Researcher: The target is a putative DNA-binding transcriptional regulator from Enterobacteriaceae: MGWQTRMLELRDKQLIGTNHYHQIRSTLFMMMEWDAEIRERIGVLNYIQQRTGISRSVIAEVLSALRKREYIQMNKGKLVSVTRLPDDY

The starting nanobody, numbered sequentially, is: EVQLQASGGGFVQPGGSLRLSCAASGADFDDWDGGWFRQAPGKEREFVSAIEGPRGPGHYYADSVKGRFTISRDNSKNTVYLQMNSLRAEDTATYYCAWLREYYDGDFELYWGQGTQVTVSS

Computed backbone of the complex, before any changes:
Amino acid sequence: MGWQTRMLELRDKQLIGTNHYHQIRSTLFMMMEWDAEIRERIGVLNYIQQRTGISRSVIAEVLSALRKREYIQMNKGKLVSVTRLPDDY
Amino acid sequence: EVQLQASGGGFVQPGGSLRLSCAASGADFDDWDGGWFRQAPGKEREFVSAIEGPRGPGHYYADSVKGRFTISRDNSKNTVYLQMNSLRAEDTATYYCAWLREYYDGDFELYWGQGTQVTVSS
């Protein structure tokens, strides 16, 4: 009982640690389903933090990398478009 | 100009402790977020810890360091600290500090310091 429970906890910790990008990616896709008027009013960094609980520094790092590679377009902190998001970061 | 100076790295045995510092200059950092990332040879840079500005609620930790590392800040010195206890070989990496500036319109910038090497070996 105890050792199986501990093994599941270790697996969950590993999976959670590798999933920050996938949570951010999923949230970006969800935001693209909004009307553009709403996207223009909502800060991407703040919304992703509220939805995921991931630190703002991690979100900013991911968003900066995606912008640099032109996978996303942002204007004044707002999400404009998502062209293609890689499966892995 | 915004400048970041990271320090406090070194060699330590497993189970040991180190304290990293990242001093920032060139702006008023009261509302900025501070953080630490690390990169081991051949690996991607990974998040370690972050602390939100004085009006924000959060201290954040990667799961691999929770309970062993503590982040703090001293706004009078524009400095963020990382206290690293119970160090393990897998903590060996170059540690980079970062400061996040957010603008009222929702834009942001992330500034990086130079790395400081932490080596945990028997």

Modeller: All structures here are computed, and every verdict on binding is a prediction drawn from a modelled interface, not a measurement.

Researcher: What do E102M and F108Q, both in CDR3, do to affinity?

Modeller: They sharply reduce predicted affinity. The binder's E102 forms a salt bridge with target R56 and rests against target L45, while F108 sits among the target's nonpolar L45, A60, L63 and M74. With both replaced, no reliable binding arrangement emerges, and this candidate cannot separate their effects.

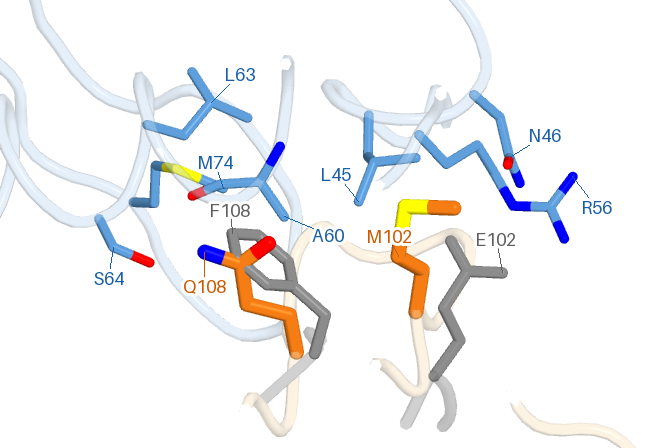
F108Q and E102M overlaid on the earlier pose, with old side chains gray, new ones orange, and target residues including L45, R56 and M74 blue. These views use one predicted model apiece and draw its polar contacts as dashes; the text follows the consensus of the predictions, so the two can differ.

Researcher: Is F108L alone favourable or unfavourable?

Modeller: Strongly unfavourable, by prediction. The nanobody no longer settles convincingly on the target. Leucine is still hydrophobic, but probably cannot cover that nonpolar patch as a broad, flat ring does.

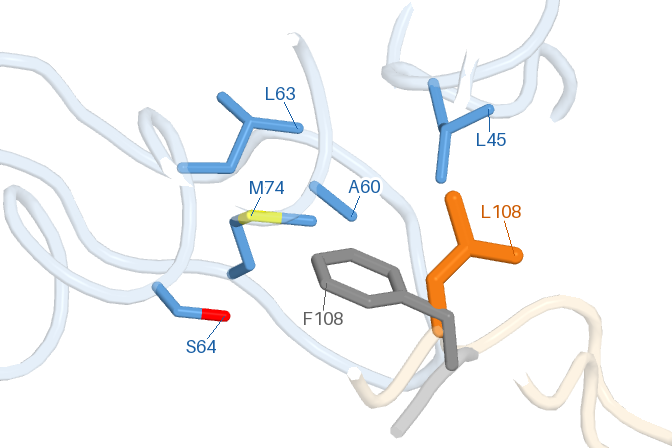
F108L overlaid on the earlier pose, near target L45, A60, L63 and M74.

Researcher: Is L100S, also in CDR3, an upgrade?

Modeller: No, a large predicted downgrade, with no dependable complex. The leucine lies against target L45, R56 and A60, and a small polar serine would presumably leave that space unfilled.

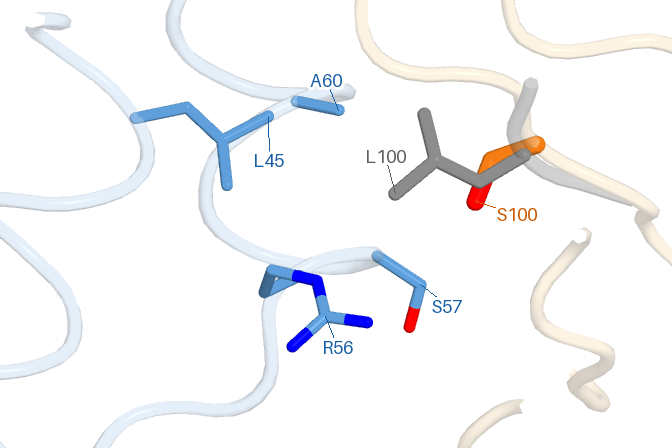
L100S overlaid on the earlier pose, near target L45, R56 and A60.

Researcher: How does D30G, in CDR1, rank against the starting design?

Modeller: Above it in predicted binding, so it becomes the best design so far. Neither residue steadily touches the target, and contacts do not explain the gain. Added loop flexibility or the loss of a charge might contribute.

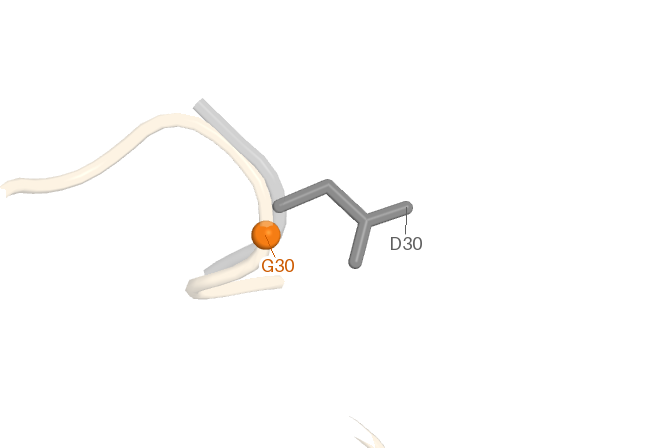
D30G, with no target residue close enough to show.

Researcher: With G30 kept, should adding E102F and F108R be considered a downgrade?

Modeller: Yes, a large one in the predictions, and the placement becomes uncertain. The pair removes the salt bridge to target R56 and brings a charge to the nonpolar patch under F108. The latter seems especially costly, but neither substitution is isolated.

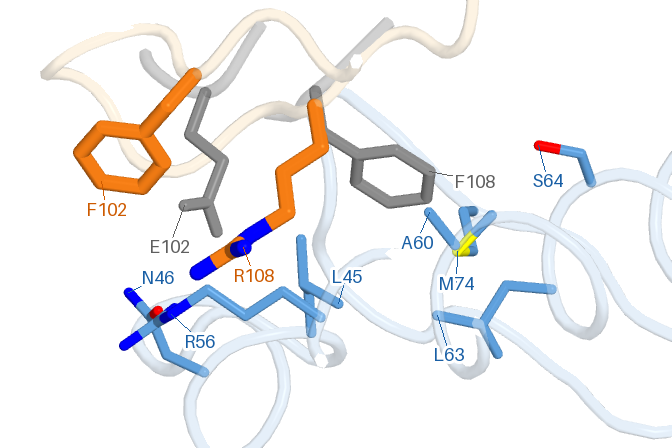
F108R and E102F overlaid on the earlier pose, near target L45, R56, L63 and M74.

Researcher: Suppose someone swaps in F108I. Would that be an upgrade?

Modeller: No, binding is predicted to fall steeply, with no trustworthy fit. Like leucine, isoleucine fails to stand in for the ring against target L45, A60, L63 and M74, suggesting that hydrophobicity alone is insufficient.

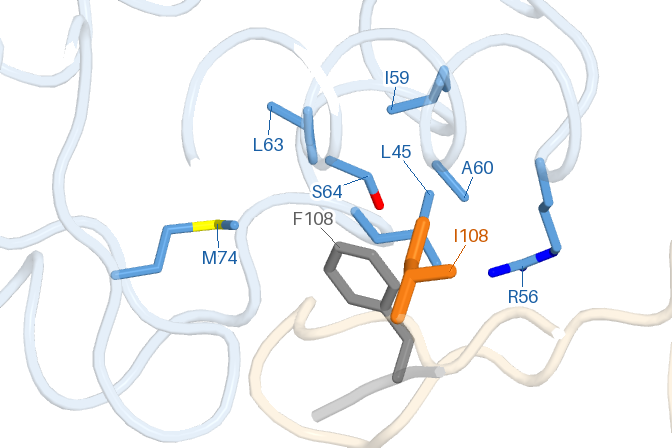
F108I overlaid on the earlier pose, near target L45, A60, L63 and M74.

Researcher: What does A50T, in CDR2, do to affinity when paired with E102D?

Modeller: The pair greatly reduces predicted affinity and leaves the binding mode unresolved. The binder's A50 only grazes target S55 and S57, where a branched threonine might crowd. Aspartate keeps glutamate's charge but may be too short to reach target R56. Either could be responsible.

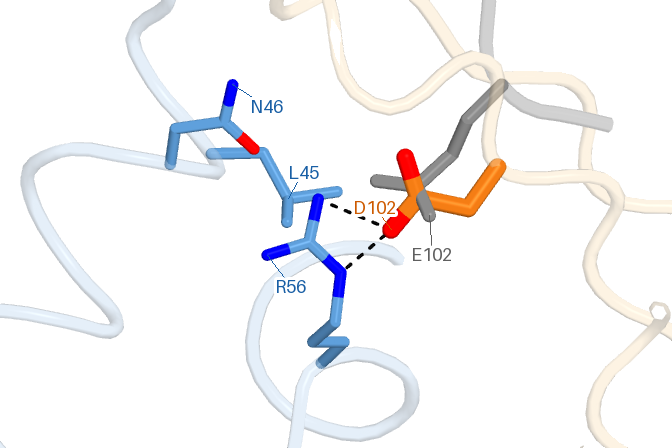
E102D beside target L45, N46 and R56.

Researcher: Is F108Y favourable or unfavourable?

Modeller: Very unfavourable in the model, which finds no credible complex. Tyrosine keeps the ring and adds only a hydroxyl, so the site around target L63 and M74 appears intolerant of extra length or polarity.

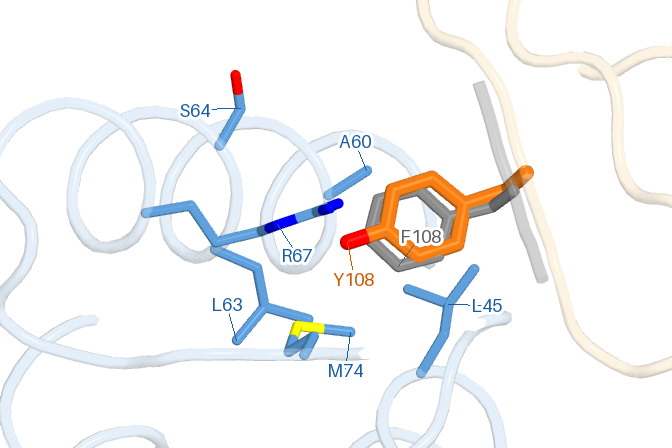
F108Y beside target L45, A60, L63 and M74.

Researcher: Is L100R with D107Q, both in CDR3, an upgrade?

Modeller: No, a large predicted downgrade, without a settled orientation. L100 touches target R56 and A60, so arginine there could put like charges together. D107 leans on target K76 and hydrogen-bonds to the backbone of target G77, and glutamine changes both its reach and charge. The blame cannot be divided.

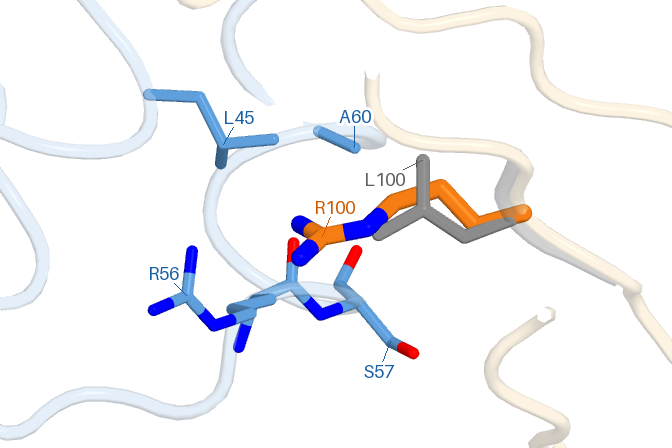
L100R overlaid on the earlier pose, near target L45, R56 and A60.

Researcher: How does E102W rank against the best design so far?

Modeller: Below it in predicted binding. Tryptophan lies against target R56 in place of the salt bridge, and the binder's E52, in CDR2, gains hydrogen bonds to target Q49 and the R56 backbone. Apparently these do not compensate, and the bulky ring may fit awkwardly.

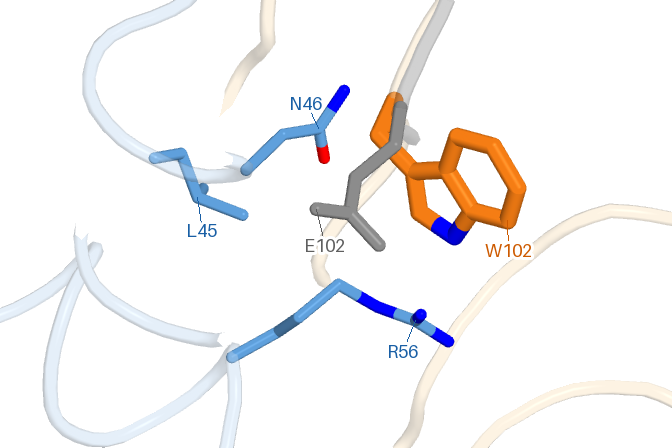
E102W beside target L45, N46 and R56.

Researcher: Should E102M alone be considered a downgrade?

Modeller: No, a predicted upgrade, and it is carried forward. Methionine gives up the salt bridge but nestles against both L45 and R56 of the target, while the binder's E52 gains a hydrogen bond to target Q49. A slim, flexible chain probably suits leucine and the hydrocarbon stem of arginine. This also points to F108Q as the likely problem in the first candidate.

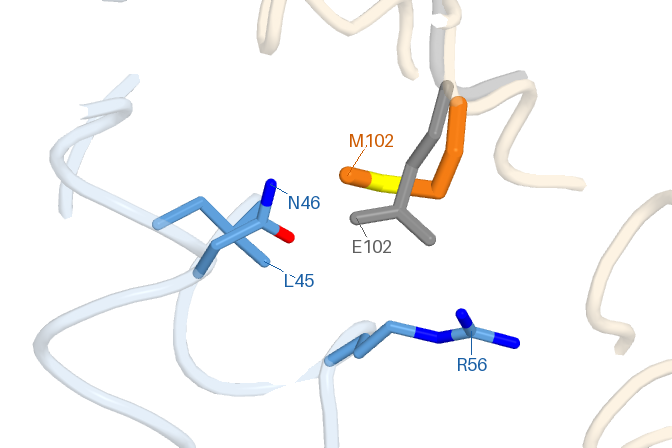
E102M beside target L45, N46 and R56.

Researcher: Suppose A50S and G58R, both in CDR2, go in next. Is that an upgrade?

Modeller: Yes, a predicted upgrade, and both join the best design so far. Serine turns alanine's glancing contact into a hydrogen bond with S55, in a target loop. Binder position 58 has no lasting contact before or after. The new bond is a plausible cause, but the pair shares the credit.

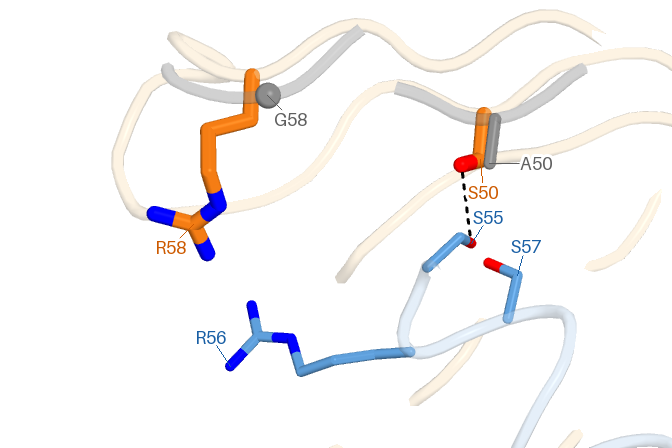
A50S and G58R, with target S55, R56 and S57.

Researcher: What does the reversion S50A, together with M102I, do to affinity?

Modeller: It reduces predicted affinity. The hydrogen bond to target S55 disappears, while isoleucine still touches target L45 and R56. The lost bond is the visible change, though a stiffer, branched chain at 102 could also cost something.

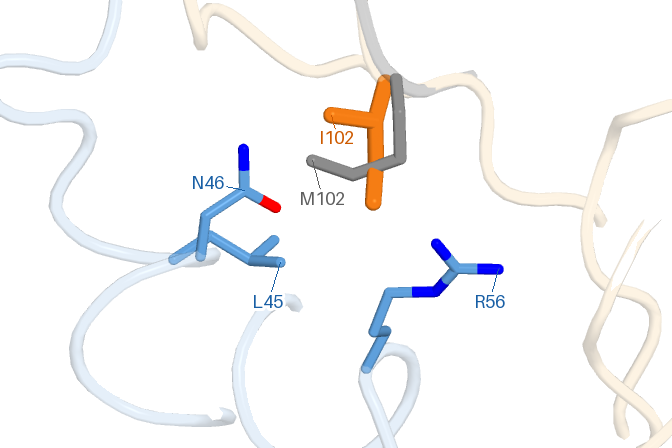
M102I beside target L45, N46 and R56.

Researcher: Is G34A in CDR1 with R55G in CDR2 favourable or unfavourable?

Modeller: Neither; it looks neutral in the predictions and is not kept. The new alanine just brushes target S57, and binder position 55 has no steady contact either way. The binder's E52 loses a hydrogen bond to the target R56 backbone, with little apparent net cost.

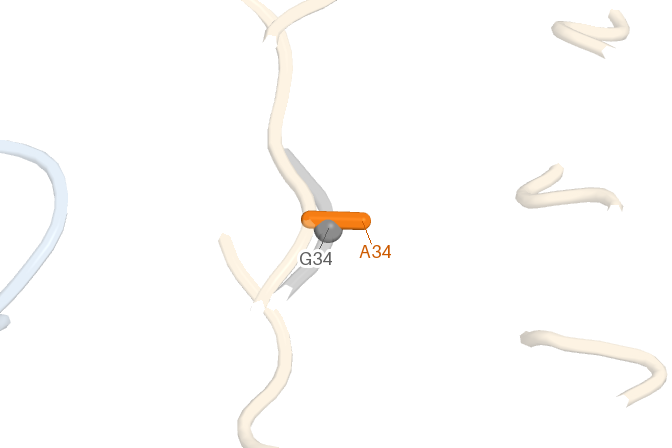
G34A, with no target residue close enough to show.

Researcher: Is R55G by itself an upgrade?

Modeller: No, more of a predicted sidegrade, so the binder keeps its arginine. Neither residue engages the target consistently, which fits the lack of effect and suggests G34A does little either.

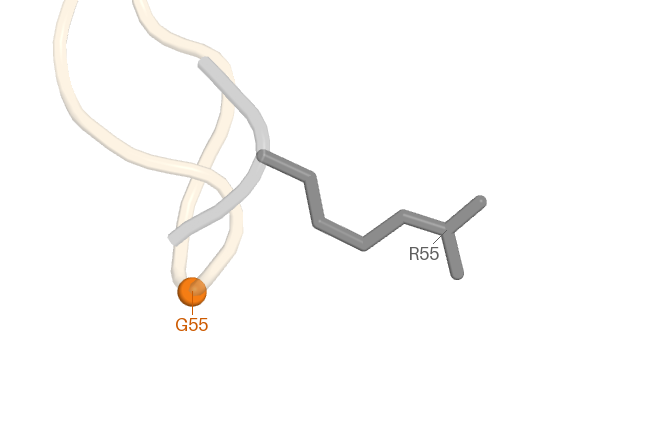
R55G, with the old binder overlaid on the new pose and no target residue close enough to show.

Researcher: How does G53N, in the binder's CDR2, rank against the best design so far?

Modeller: Level with it in predicted binding, and it is not adopted. Both residues only skim target R56. The neighbouring E52 loses its packing and backbone hydrogen bond with that arginine, so those contacts seem not to be decisive.

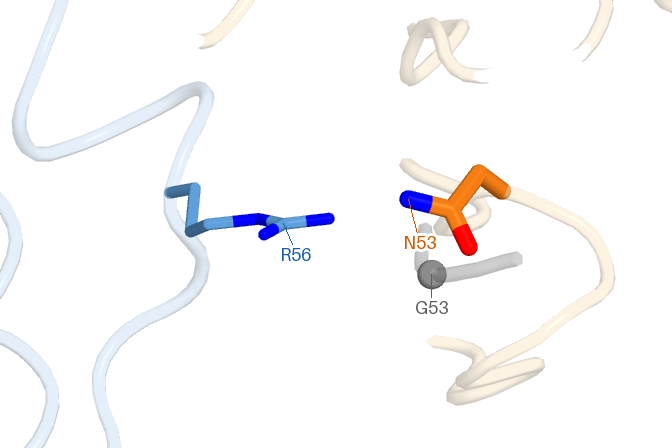
G53N beside target R56.

Researcher: Should L100R with F108Y be considered a downgrade?

Modeller: Yes, a severe predicted downgrade, with no convincing docking. Both native side chains meet target A60, and both replacements bring polarity to that largely nonpolar surface. F108Y is already damaging alone, so this says little about L100R.

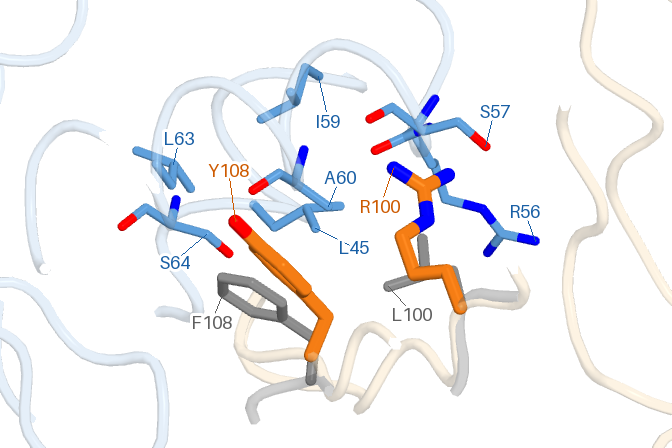
F108Y and L100R overlaid on the earlier pose, near target L45, R56, A60 and L63.

Researcher: Suppose someone swaps in G106V and D107V, in CDR3. Would that be an upgrade?

Modeller: No, predicted binding drops heavily and the complex is poorly defined. The binder's G106 passes lightly by target G43, N46, K76, G77 and K78, perhaps leaving no room for valine. Valine at 107 cannot make a side-chain hydrogen bond to the G77 backbone. Either change, or both, could matter.

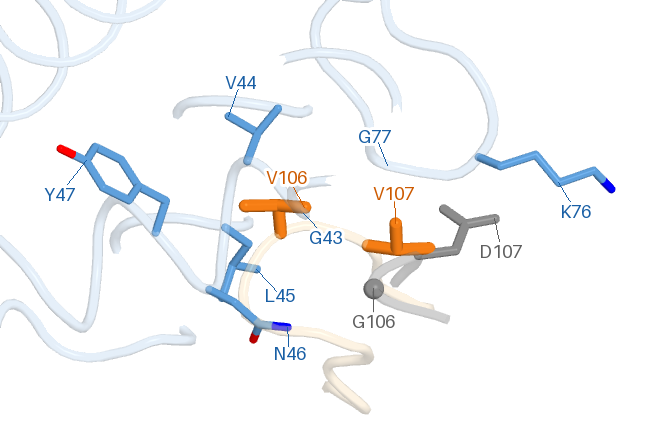
D107V and G106V overlaid on the earlier pose, near target G43, N46, K76 and G77.

Researcher: What does L110H, in CDR3, do to affinity?

Modeller: It reduces predicted affinity. Leucine rests on A60 and E61 in a target helix, whereas histidine meets target S57 instead. The binder's F47 and D107 pick up contacts with target S57 and G77 respectively, but its R45 stops packing against target E61, and its S50 loses the bond to target S55. The polar ring seems to shift the fit.

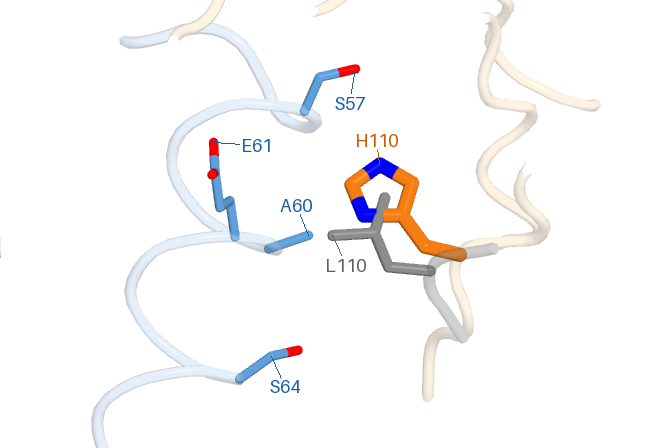
L110H beside target S57, A60, E61 and S64.

Researcher: Which design is best overall?

Modeller: The one carrying D30G, A50S, G58R and E102M, predicted to bind far better than the start, with a confidently modelled interface: EVQLQASGGGFVQPGGSLRLSCAASGADFGDWDGGWFRQAPGKEREFVSSIEGPRGPRHYYADSVKGRFTISRDNSKNTVYLQMNSLRAEDTATYYCAWLRMYYDGDFELYWGQGTQVTVSS

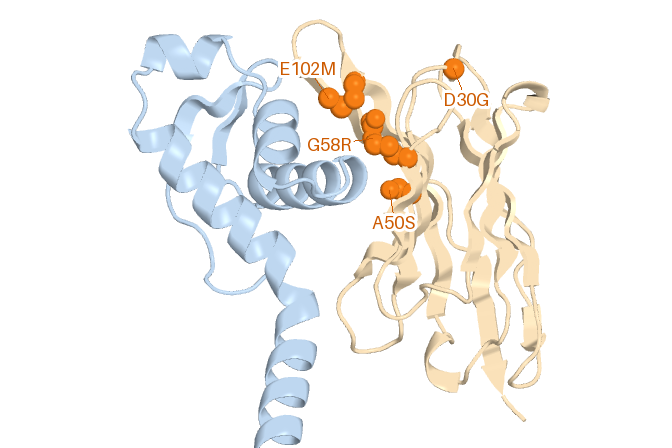
The final complex, with the target pale blue, the binder pale orange, and side chains differing from the start as orange spheres.

Researcher: What does this target want from a binder?

Modeller: The predictions favour nonpolar CDR3 side chains against its helices. Binder position 108 wants phenylalanine on target L45, A60, L63 and M74; even close relatives fare badly. Leucines suit 100 and 110, flanking target A60, and flexible methionine suits 102, against target L45 and R56.

Polar contacts surround this core. The favoured design pairs its D33 with target R56, its S50 with target S55, and its E52 with target S55 to S57. Its D105 and D107 hydrogen-bond to target K78 and G77. In the framework, R45 forms a salt bridge with target E61, with F37, F47 and W112 packing along the same helix. These framework roles come from the structure alone.

The predictions argue against polar replacements at binder positions 100, 108 and 110, tryptophan at 102, and valines together at 106 and 107. They tolerate the changes tried at 34, 53 and 55, and favour glycine at 30 for reasons the contacts do not reveal.